# Reading a minibinder's interface with a WD40 repeat protein

The surface this binder covers is a patchwork of helices, loops and a little strand, where tryptophans and other nonpolar side chains lie among charged arginines. It belongs to a WD40 repeat domain-containing protein from the Terrabacteria group, and the sequence may represent just one domain. The binder is a helical minibinder of 90 residues.

Target sequence: MSKTFILDLATNQRVALFNPRQQNWNTHFAWSEDGVYVLGKTAVGRATVDALQMNNHRIVKSRFLWVAAGWHPPADV

Starting binder: EEEEEEESESDRRLMKKIRSALRSLALATEGKISEKQFEAMVRYLARTLKEEGSREAILLVKDIVRDLALQYGILDPEEIRNFFRSFAEQ

Structure prediction before any mutation:
Amino acid sequence: MSKTFILDLATNQRVALFNPRQQNWNTHFAWSEDGVYVLGKTAVGRATVDALQMNNHRIVKSRFLWVAAGWHPPADV
Amino acid sequence: EEEEEEESESDRRLMKKIRSALRSLALATEGKISEKQFEAMVRYLARTLKEEGSREAILLVKDIVRDLALQYGILDPEEIRNFFRSFAEQ
């Protein structure tokens, strides 16, 4: 199944997945206040988070431990 | 005993691949990932491998690489996918 273009349910727009070689992460994503979730700020960001499962339980648990250890989220993003 | 050594050898080989992949990525971030953070990620993955098995460790390293590669502009989603297809092959 191709993941090149995906539907953003919030705006009902078909969008391409985030491409870090052409797009800035900070435009499309943010860390949640507690640092454990990646939040989509745009149609591209939201669709990418959903399509790539960027907040699955496994990585959220890992981020929680890294926040507690004091080195996540990155200060400059 | 020999089975334990063989399993430990298989785990050791997998951790070597994981460490190499994370090292390359950390270097590409040009200092955004400190040695302390790098070593902490490797330790966590080694614990995951021991406690949860190789499937969970591979899935976790994929998640970590995706976070870092997208955030620091190192690999796009297709490149990440191709990397882990090659990584998982034996």
């Amino acid at each position: 199944m191709s993941k090149t273009f995906i539907l953003d349910l919030a705006t009902n727009q078909r969008v391409a997945l985030f491409n870090p070689r052409q797009q800035n992460w900070n435009t499309h994503f943010a860390w949640s206040e507690d640092g454990v979730y990646v939040l989509g700020k745009t149609a591209v960001g939201r669709a990418t988070v959903d399509a790539l499962q960027m907040n699955n339980h496994r990585i959220v648990k890992s981020r929680f431990l890294w926040v507690a250890a004091g080195w996540h989220p990155p200060a400059d993003v | 005993e020999e089975e334990e050594e063989e399993e430990s050898e298989s785990d050791r080989r997998l951790m070597k691949k994981i460490r190499s992949a994370l090292r390359s990525l950390a270097l590409a971030t040009e200092g955004k990932i400190s040695e302390k953070q790098f070593e902490a990620m490797v330790r966590y993955l080694a614990r995951t491998l021991k406690e949860e098995g190789s499937r969970e460790a591979i899935l976790l390293v994929k998640d970590i690489v995706r976070d870092l590669a997208l955030q620091y502009g190192i690999l796009d989603p297709e490149e990440i996918r191709n990397f882990f297809r090659s990584f998982a092959e034996q």

Every structure and every effect on binding here comes from computation, not experiment. Each design makes one edit to the best design so far and is compared with it.

## The loop and helices flanking helix 3

Does the Ile74Met variant lose affinity for the target?

Prediction: Yes, affinity is lost. Binder Ile74 sits in the loop after helix 3 and hydrogen-bonds through its backbone to target Arg21. Methionine keeps that bond, while binder Arg66 comes close to the like-charged target Arg63. That repulsion may contribute, though the contacts at the edited position explain nothing.

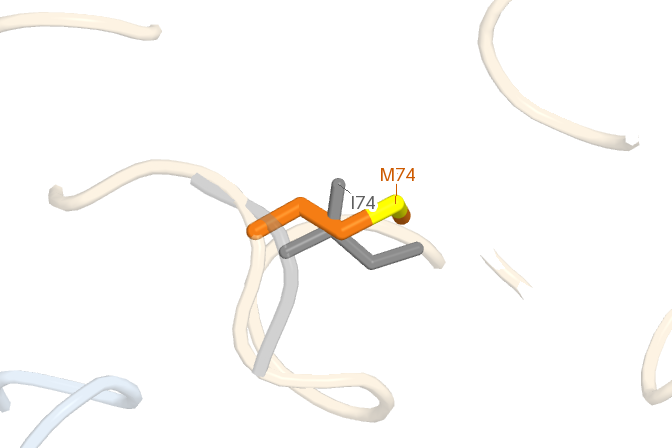
Ile74Met, with the old side chain gray and the new one orange; target residues, blue in these close-ups, are too distant to appear here. The close-ups each come from a single predicted structure, whose polar contacts are dashed; the text counts only contacts that most of the models share.

Does Glu79Asn help or harm binding?

Prediction: It harms. Glu79, on binder helix 4, forms a salt bridge with target Arg21, whereas neutral, shorter asparagine finds no lasting partner. The backbone bond from binder Ile74 to the same arginine also goes, suggesting that the charge pair steadies this whole edge.

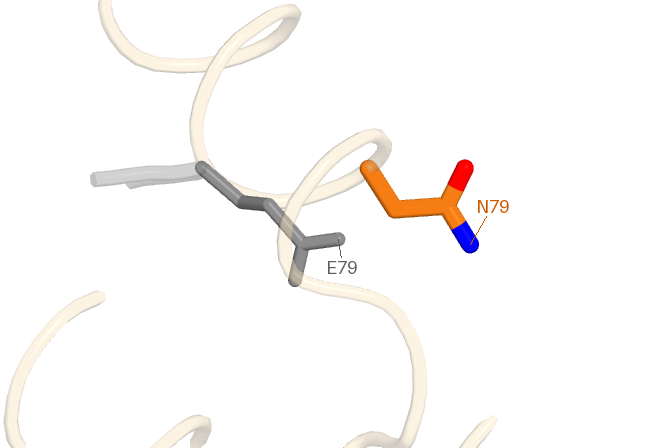
Glu79Asn, with the old binder laid onto the new pose and no target residue near enough to draw.

Does the Arg47Gln variant gain or lose affinity compared with the best design so far?

Prediction: Neither; affinity is about the same. Position 47 on binder helix 2 makes no consistent contact with the target as either residue, so its charge appears dispensable. Binder Tyr72 picks up a contact with target Pro74, to no evident benefit. The starting design stays in place.

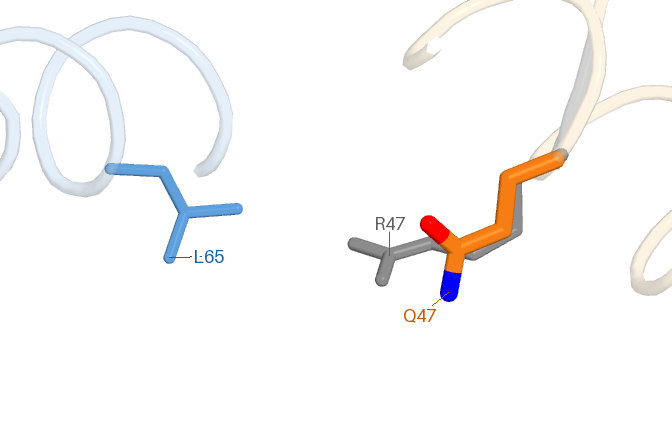
Arg47Gln, shown with target Leu65.

## The binding face of helix 3

Is the Asp63Thr variant a weaker or stronger partner for the target?

Prediction: Much weaker, it appears. Binder Asp63 hydrogen-bonds to target Asn56, pairs with Arg58 and rests against Ile59. Threonine touches target Ile59 and Trp66 but makes neither polar interaction. New contacts farther along the helix apparently cannot replace a carboxylate that satisfies two partners at once.

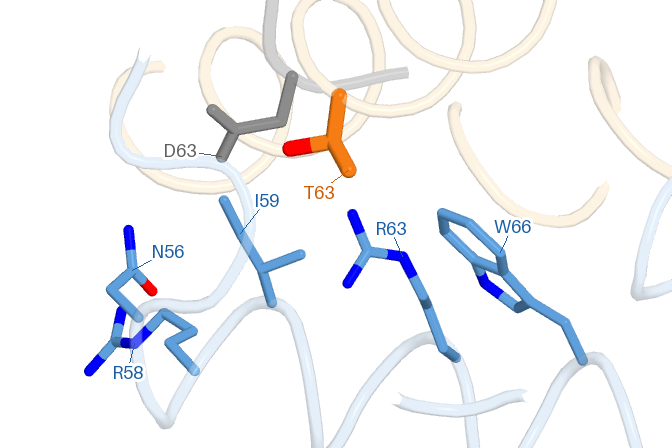
Asp63Thr, shown with target Asn56, Arg58, Ile59, Arg63 and Trp66.

Would Gln71Ile help or hurt the interaction?

Prediction: It would help. Binder Gln71 lies against target Trp25, Trp31 and Val77, a greasy setting for a polar amide. Isoleucine keeps all three neighbors and adds target Pro74. Contacts elsewhere come and go, but the likely reason for the gain is that a hydrocarbon side chain suits this pocket better. The edit is carried forward.

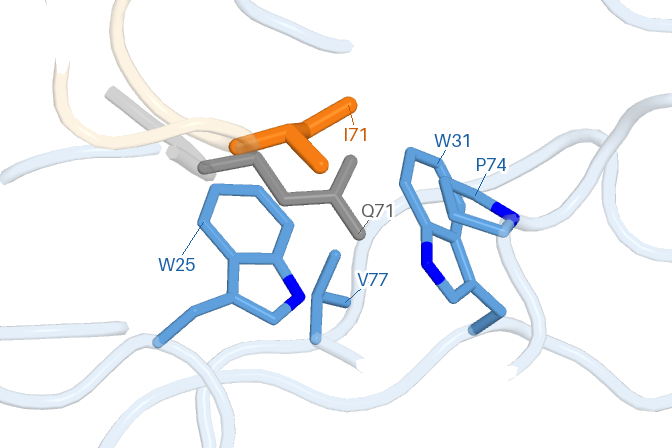
Gln71Ile, shown with target Trp25, Trp31, Pro74 and Val77.

Does the Ile71Glu variant lose affinity for the target?

Prediction: Yes, it does. Glutamate still touches target Trp25 and gains a hydrogen bond to Trp31, but gives up isoleucine's contacts with Pro74 and Val77. One hydrogen bond probably cannot pay for lost packing and for drawing a charge out of water. Both polar residues tried here trail isoleucine, which stays.

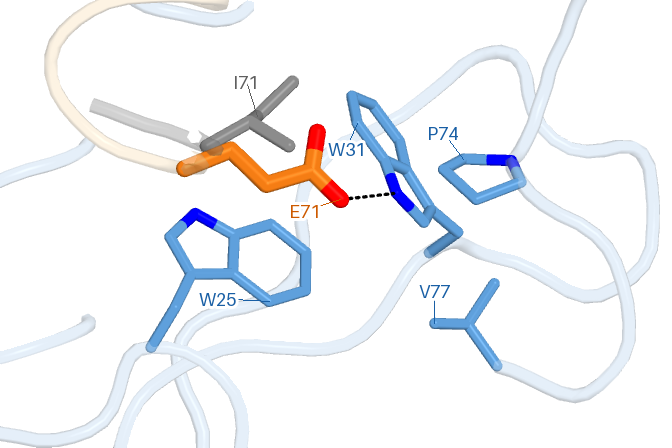
Ile71Glu, shown with target Trp25, Trp31, Pro74 and Val77.

Does Arg66Trp help or harm binding?

Prediction: It harms, and greatly. Binder Arg66 lies against target Leu52, and tryptophan does too, so the contacts leave the size of the loss unexplained. In the starting design, the arginine also hydrogen-bonds to that leucine's backbone. Perhaps a rigid ring fits poorly where a flexible chain with a polar tip can adapt.

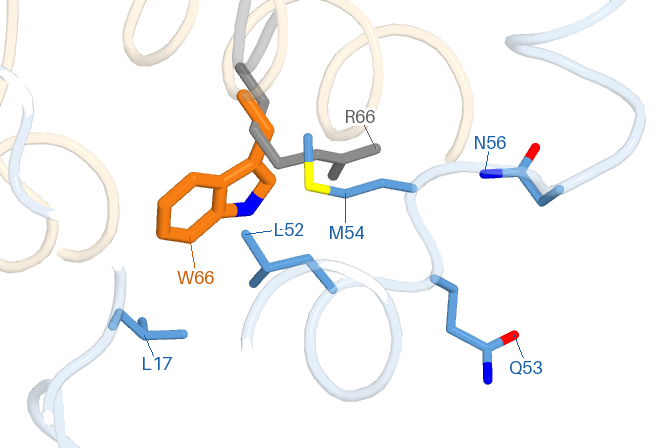
Arg66Trp, shown with target Leu17, Leu52, Gln53, Met54 and Asn56.

Does the Tyr72Phe variant gain or lose affinity?

Prediction: Neither; affinity is conserved. Binder Tyr72 touches target Pro74 and Val77, while phenylalanine keeps only the proline. The hydroxyl therefore seems to add little, and either ring can cover the proline. With no gain, tyrosine is retained.

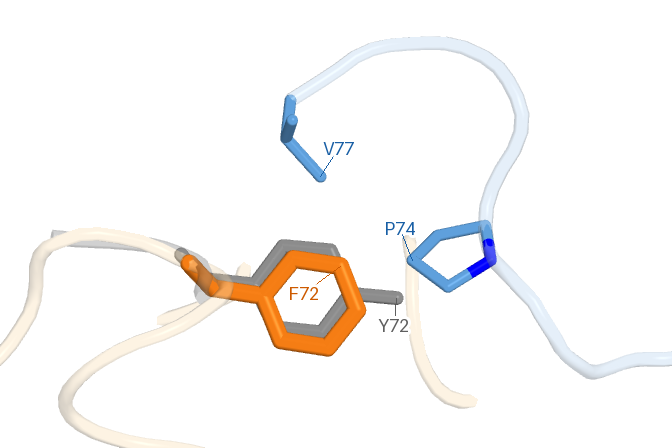
Tyr72Phe, shown with target Pro74 and Val77.

## Along helix 3 and into the adjoining loop

Is the Ile74Ser variant a weaker or stronger partner?

Prediction: Far weaker, it appears. With serine in the binder's loop, the backbone hydrogen bond to target Arg21 disappears, and nearby binder Pro77 loses touch with target Leu17. Isoleucine may be shaping the loop. Since methionine keeps the bond and still falls short, that bond cannot be the whole story.

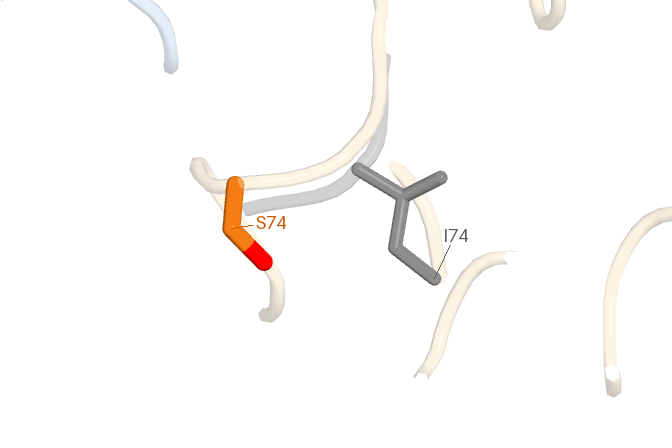
Ile74Ser, with the old binder laid onto the new pose and no target residue within drawing range.

Would Asp67Ala help or hurt the interaction?

Prediction: It would hurt badly. Asp67, in the middle of the binder's contact face, forms a salt bridge with target Arg63 and leans on Ile59. Alanine cannot supply that charge, and the variant has no reliably modelled binding arrangement, so its contacts cannot be read. The aspartate is plausibly an anchor.

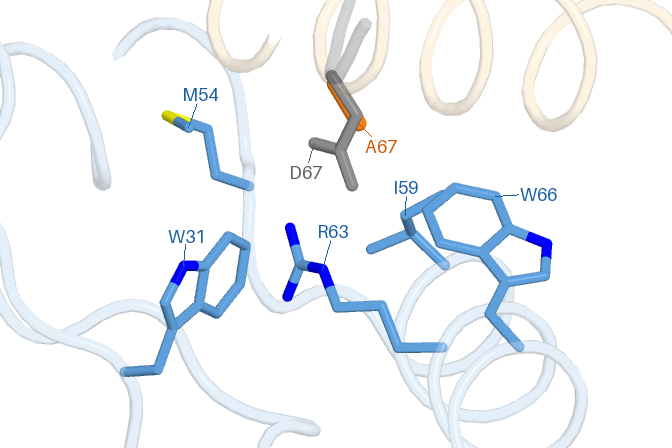
Asp67Ala, shown with target Trp31, Met54, Ile59, Arg63 and Trp66.

Does the Ala69Leu variant lose affinity for the target?

Prediction: Yes, a great deal. Ala69 on binder helix 3 only grazes target Pro20, and the larger leucine gains no stable contact. Extra bulk may disturb the binder's own packing, but the interface contacts do not establish a cause.

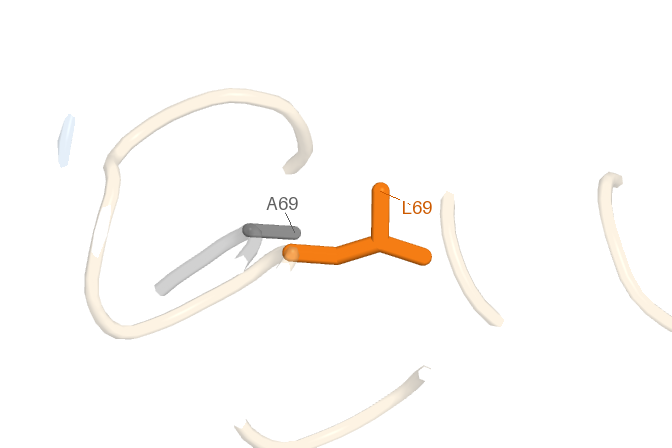
Ala69Leu, with no target residue close enough to draw.

Does Ile58Thr help or harm binding?

Prediction: It helps. Neither isoleucine nor the smaller, more polar threonine makes steady contact with the target from this spot on binder helix 3, and no other contacts change. Any benefit is presumably indirect, and the contacts do not explain it. Thr58 joins Ile71 in the best design so far.

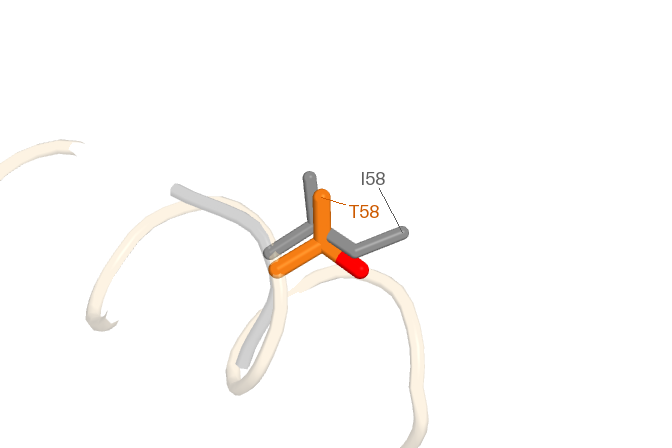
Ile58Thr, with no target residue near enough to appear.

Does the Ile74Trp variant gain or lose affinity?

Prediction: It loses a lot. The loop's backbone bond to target Arg21 is gone, and binder Pro77 leaves target Leu17 and Phe18. New salt bridges, from binder Glu56 to target Arg58 and binder Asp76 to target Arg21, do not make up the difference. Flexible methionine, small serine and bulky tryptophan all trail isoleucine, suggesting that this loop needs its particular branched shape.

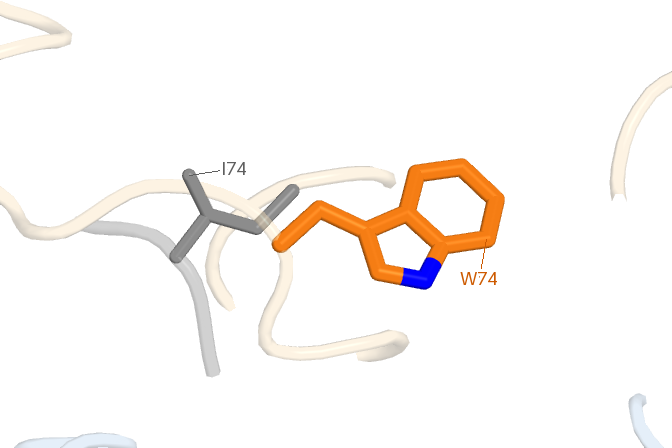
Ile74Trp, with no target residue in drawing range.

## The margins of the contact patch

Is the Leu59Ala variant a weaker or stronger partner?

Prediction: Weaker, it appears. Leu59, early in binder helix 3, packs against target Arg58. Alanine still touches that arginine but probably covers less of it. An arginine has a hydrocarbon stem as well as a charged tip, and leucine is well suited to the stem.

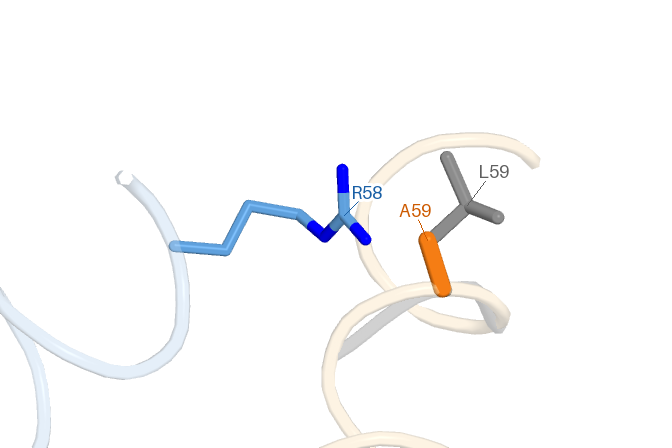
Leu59Ala, shown with target Arg58.

Would Glu79Tyr help or hurt the interaction?

Prediction: It would hurt severely. Tyrosine removes the charge that pairs binder helix 4 with target Arg21, and the variant cannot be placed on the target with confidence. Both neutral replacements tried here do worse than glutamate, which points to the salt bridge as the valuable feature.

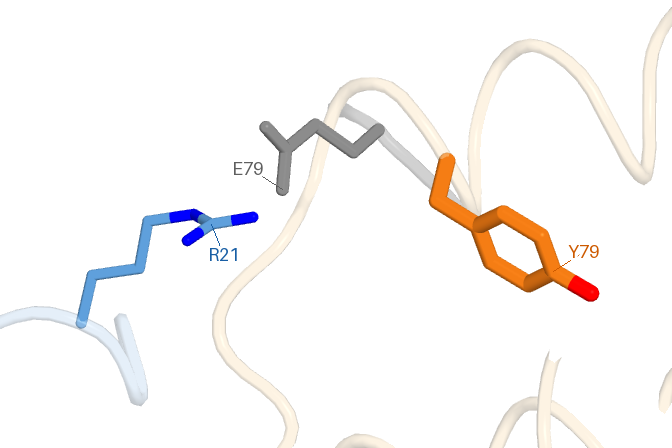
Glu79Tyr, with the variant laid onto the earlier design's pose and target Arg21 drawn.

Does the Tyr72Val variant lose affinity for the target?

Prediction: Yes, heavily. Binder Tyr72, at the end of helix 3, rests on target Pro74, but valine holds no contact there. Neighboring binder Ile71 also loses target Trp31. Because phenylalanine is tolerated, the ring's reach and flat face seem to be what count.

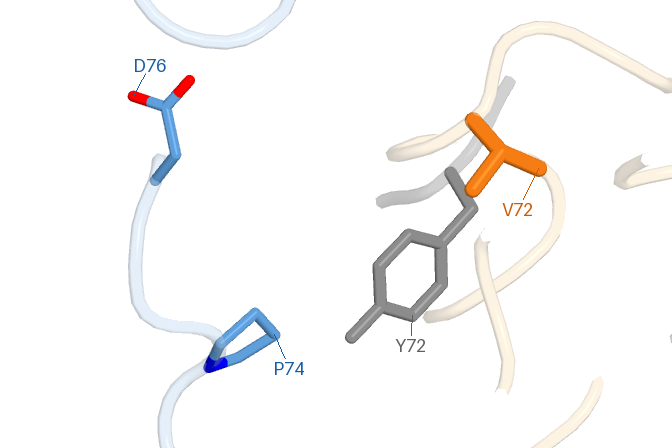
Tyr72Val, shown with target Pro74 and Asp76.

## The whole interface

The best design overall carries Gln71Ile and Ile58Thr. It is predicted to bind far better than the start, with a confidently modelled interface.

Final binder: EEEEEEESESDRRLMKKIRSALRSLALATEGKISEKQFEAMVRYLARTLKEEGSREATLLVKDIVRDLALIYGILDPEEIRNFFRSFAEQ

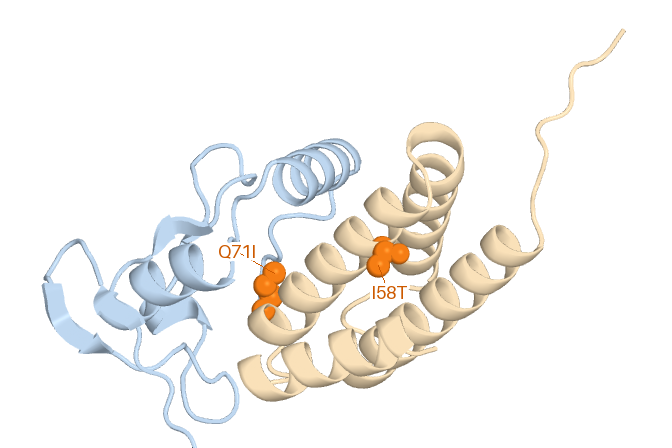
The final complex, with the target pale blue, the binder pale orange and the side chains that differ from the start as orange spheres.

What does this target want from a binder? The predictions favor acidic side chains facing its arginines: binder Asp63 for target Arg58 and Asn56, Asp67 for target Arg63, and Glu79 for target Arg21. They also favor nonpolar cover, with binder Ile71 against target Trp25, Trp31 and Val77, an aromatic ring at binder position 72 over target Pro74, and binder Leu59 along target Arg58.

Binder Leu70 meets target Phe18, Pro20 and Met54, while binder Met41 and Tyr44 cover target Trp66, though no edit tests these positions. Elsewhere in the binder, the predictions favor keeping Arg66, Ala69 and Ile74, and prefer threonine at 58 for reasons that remain unclear.

They argue against neutralizing the three acids, putting a polar residue at 71, shrinking 59 or 72, or adding bulk at 66, 69 or 74.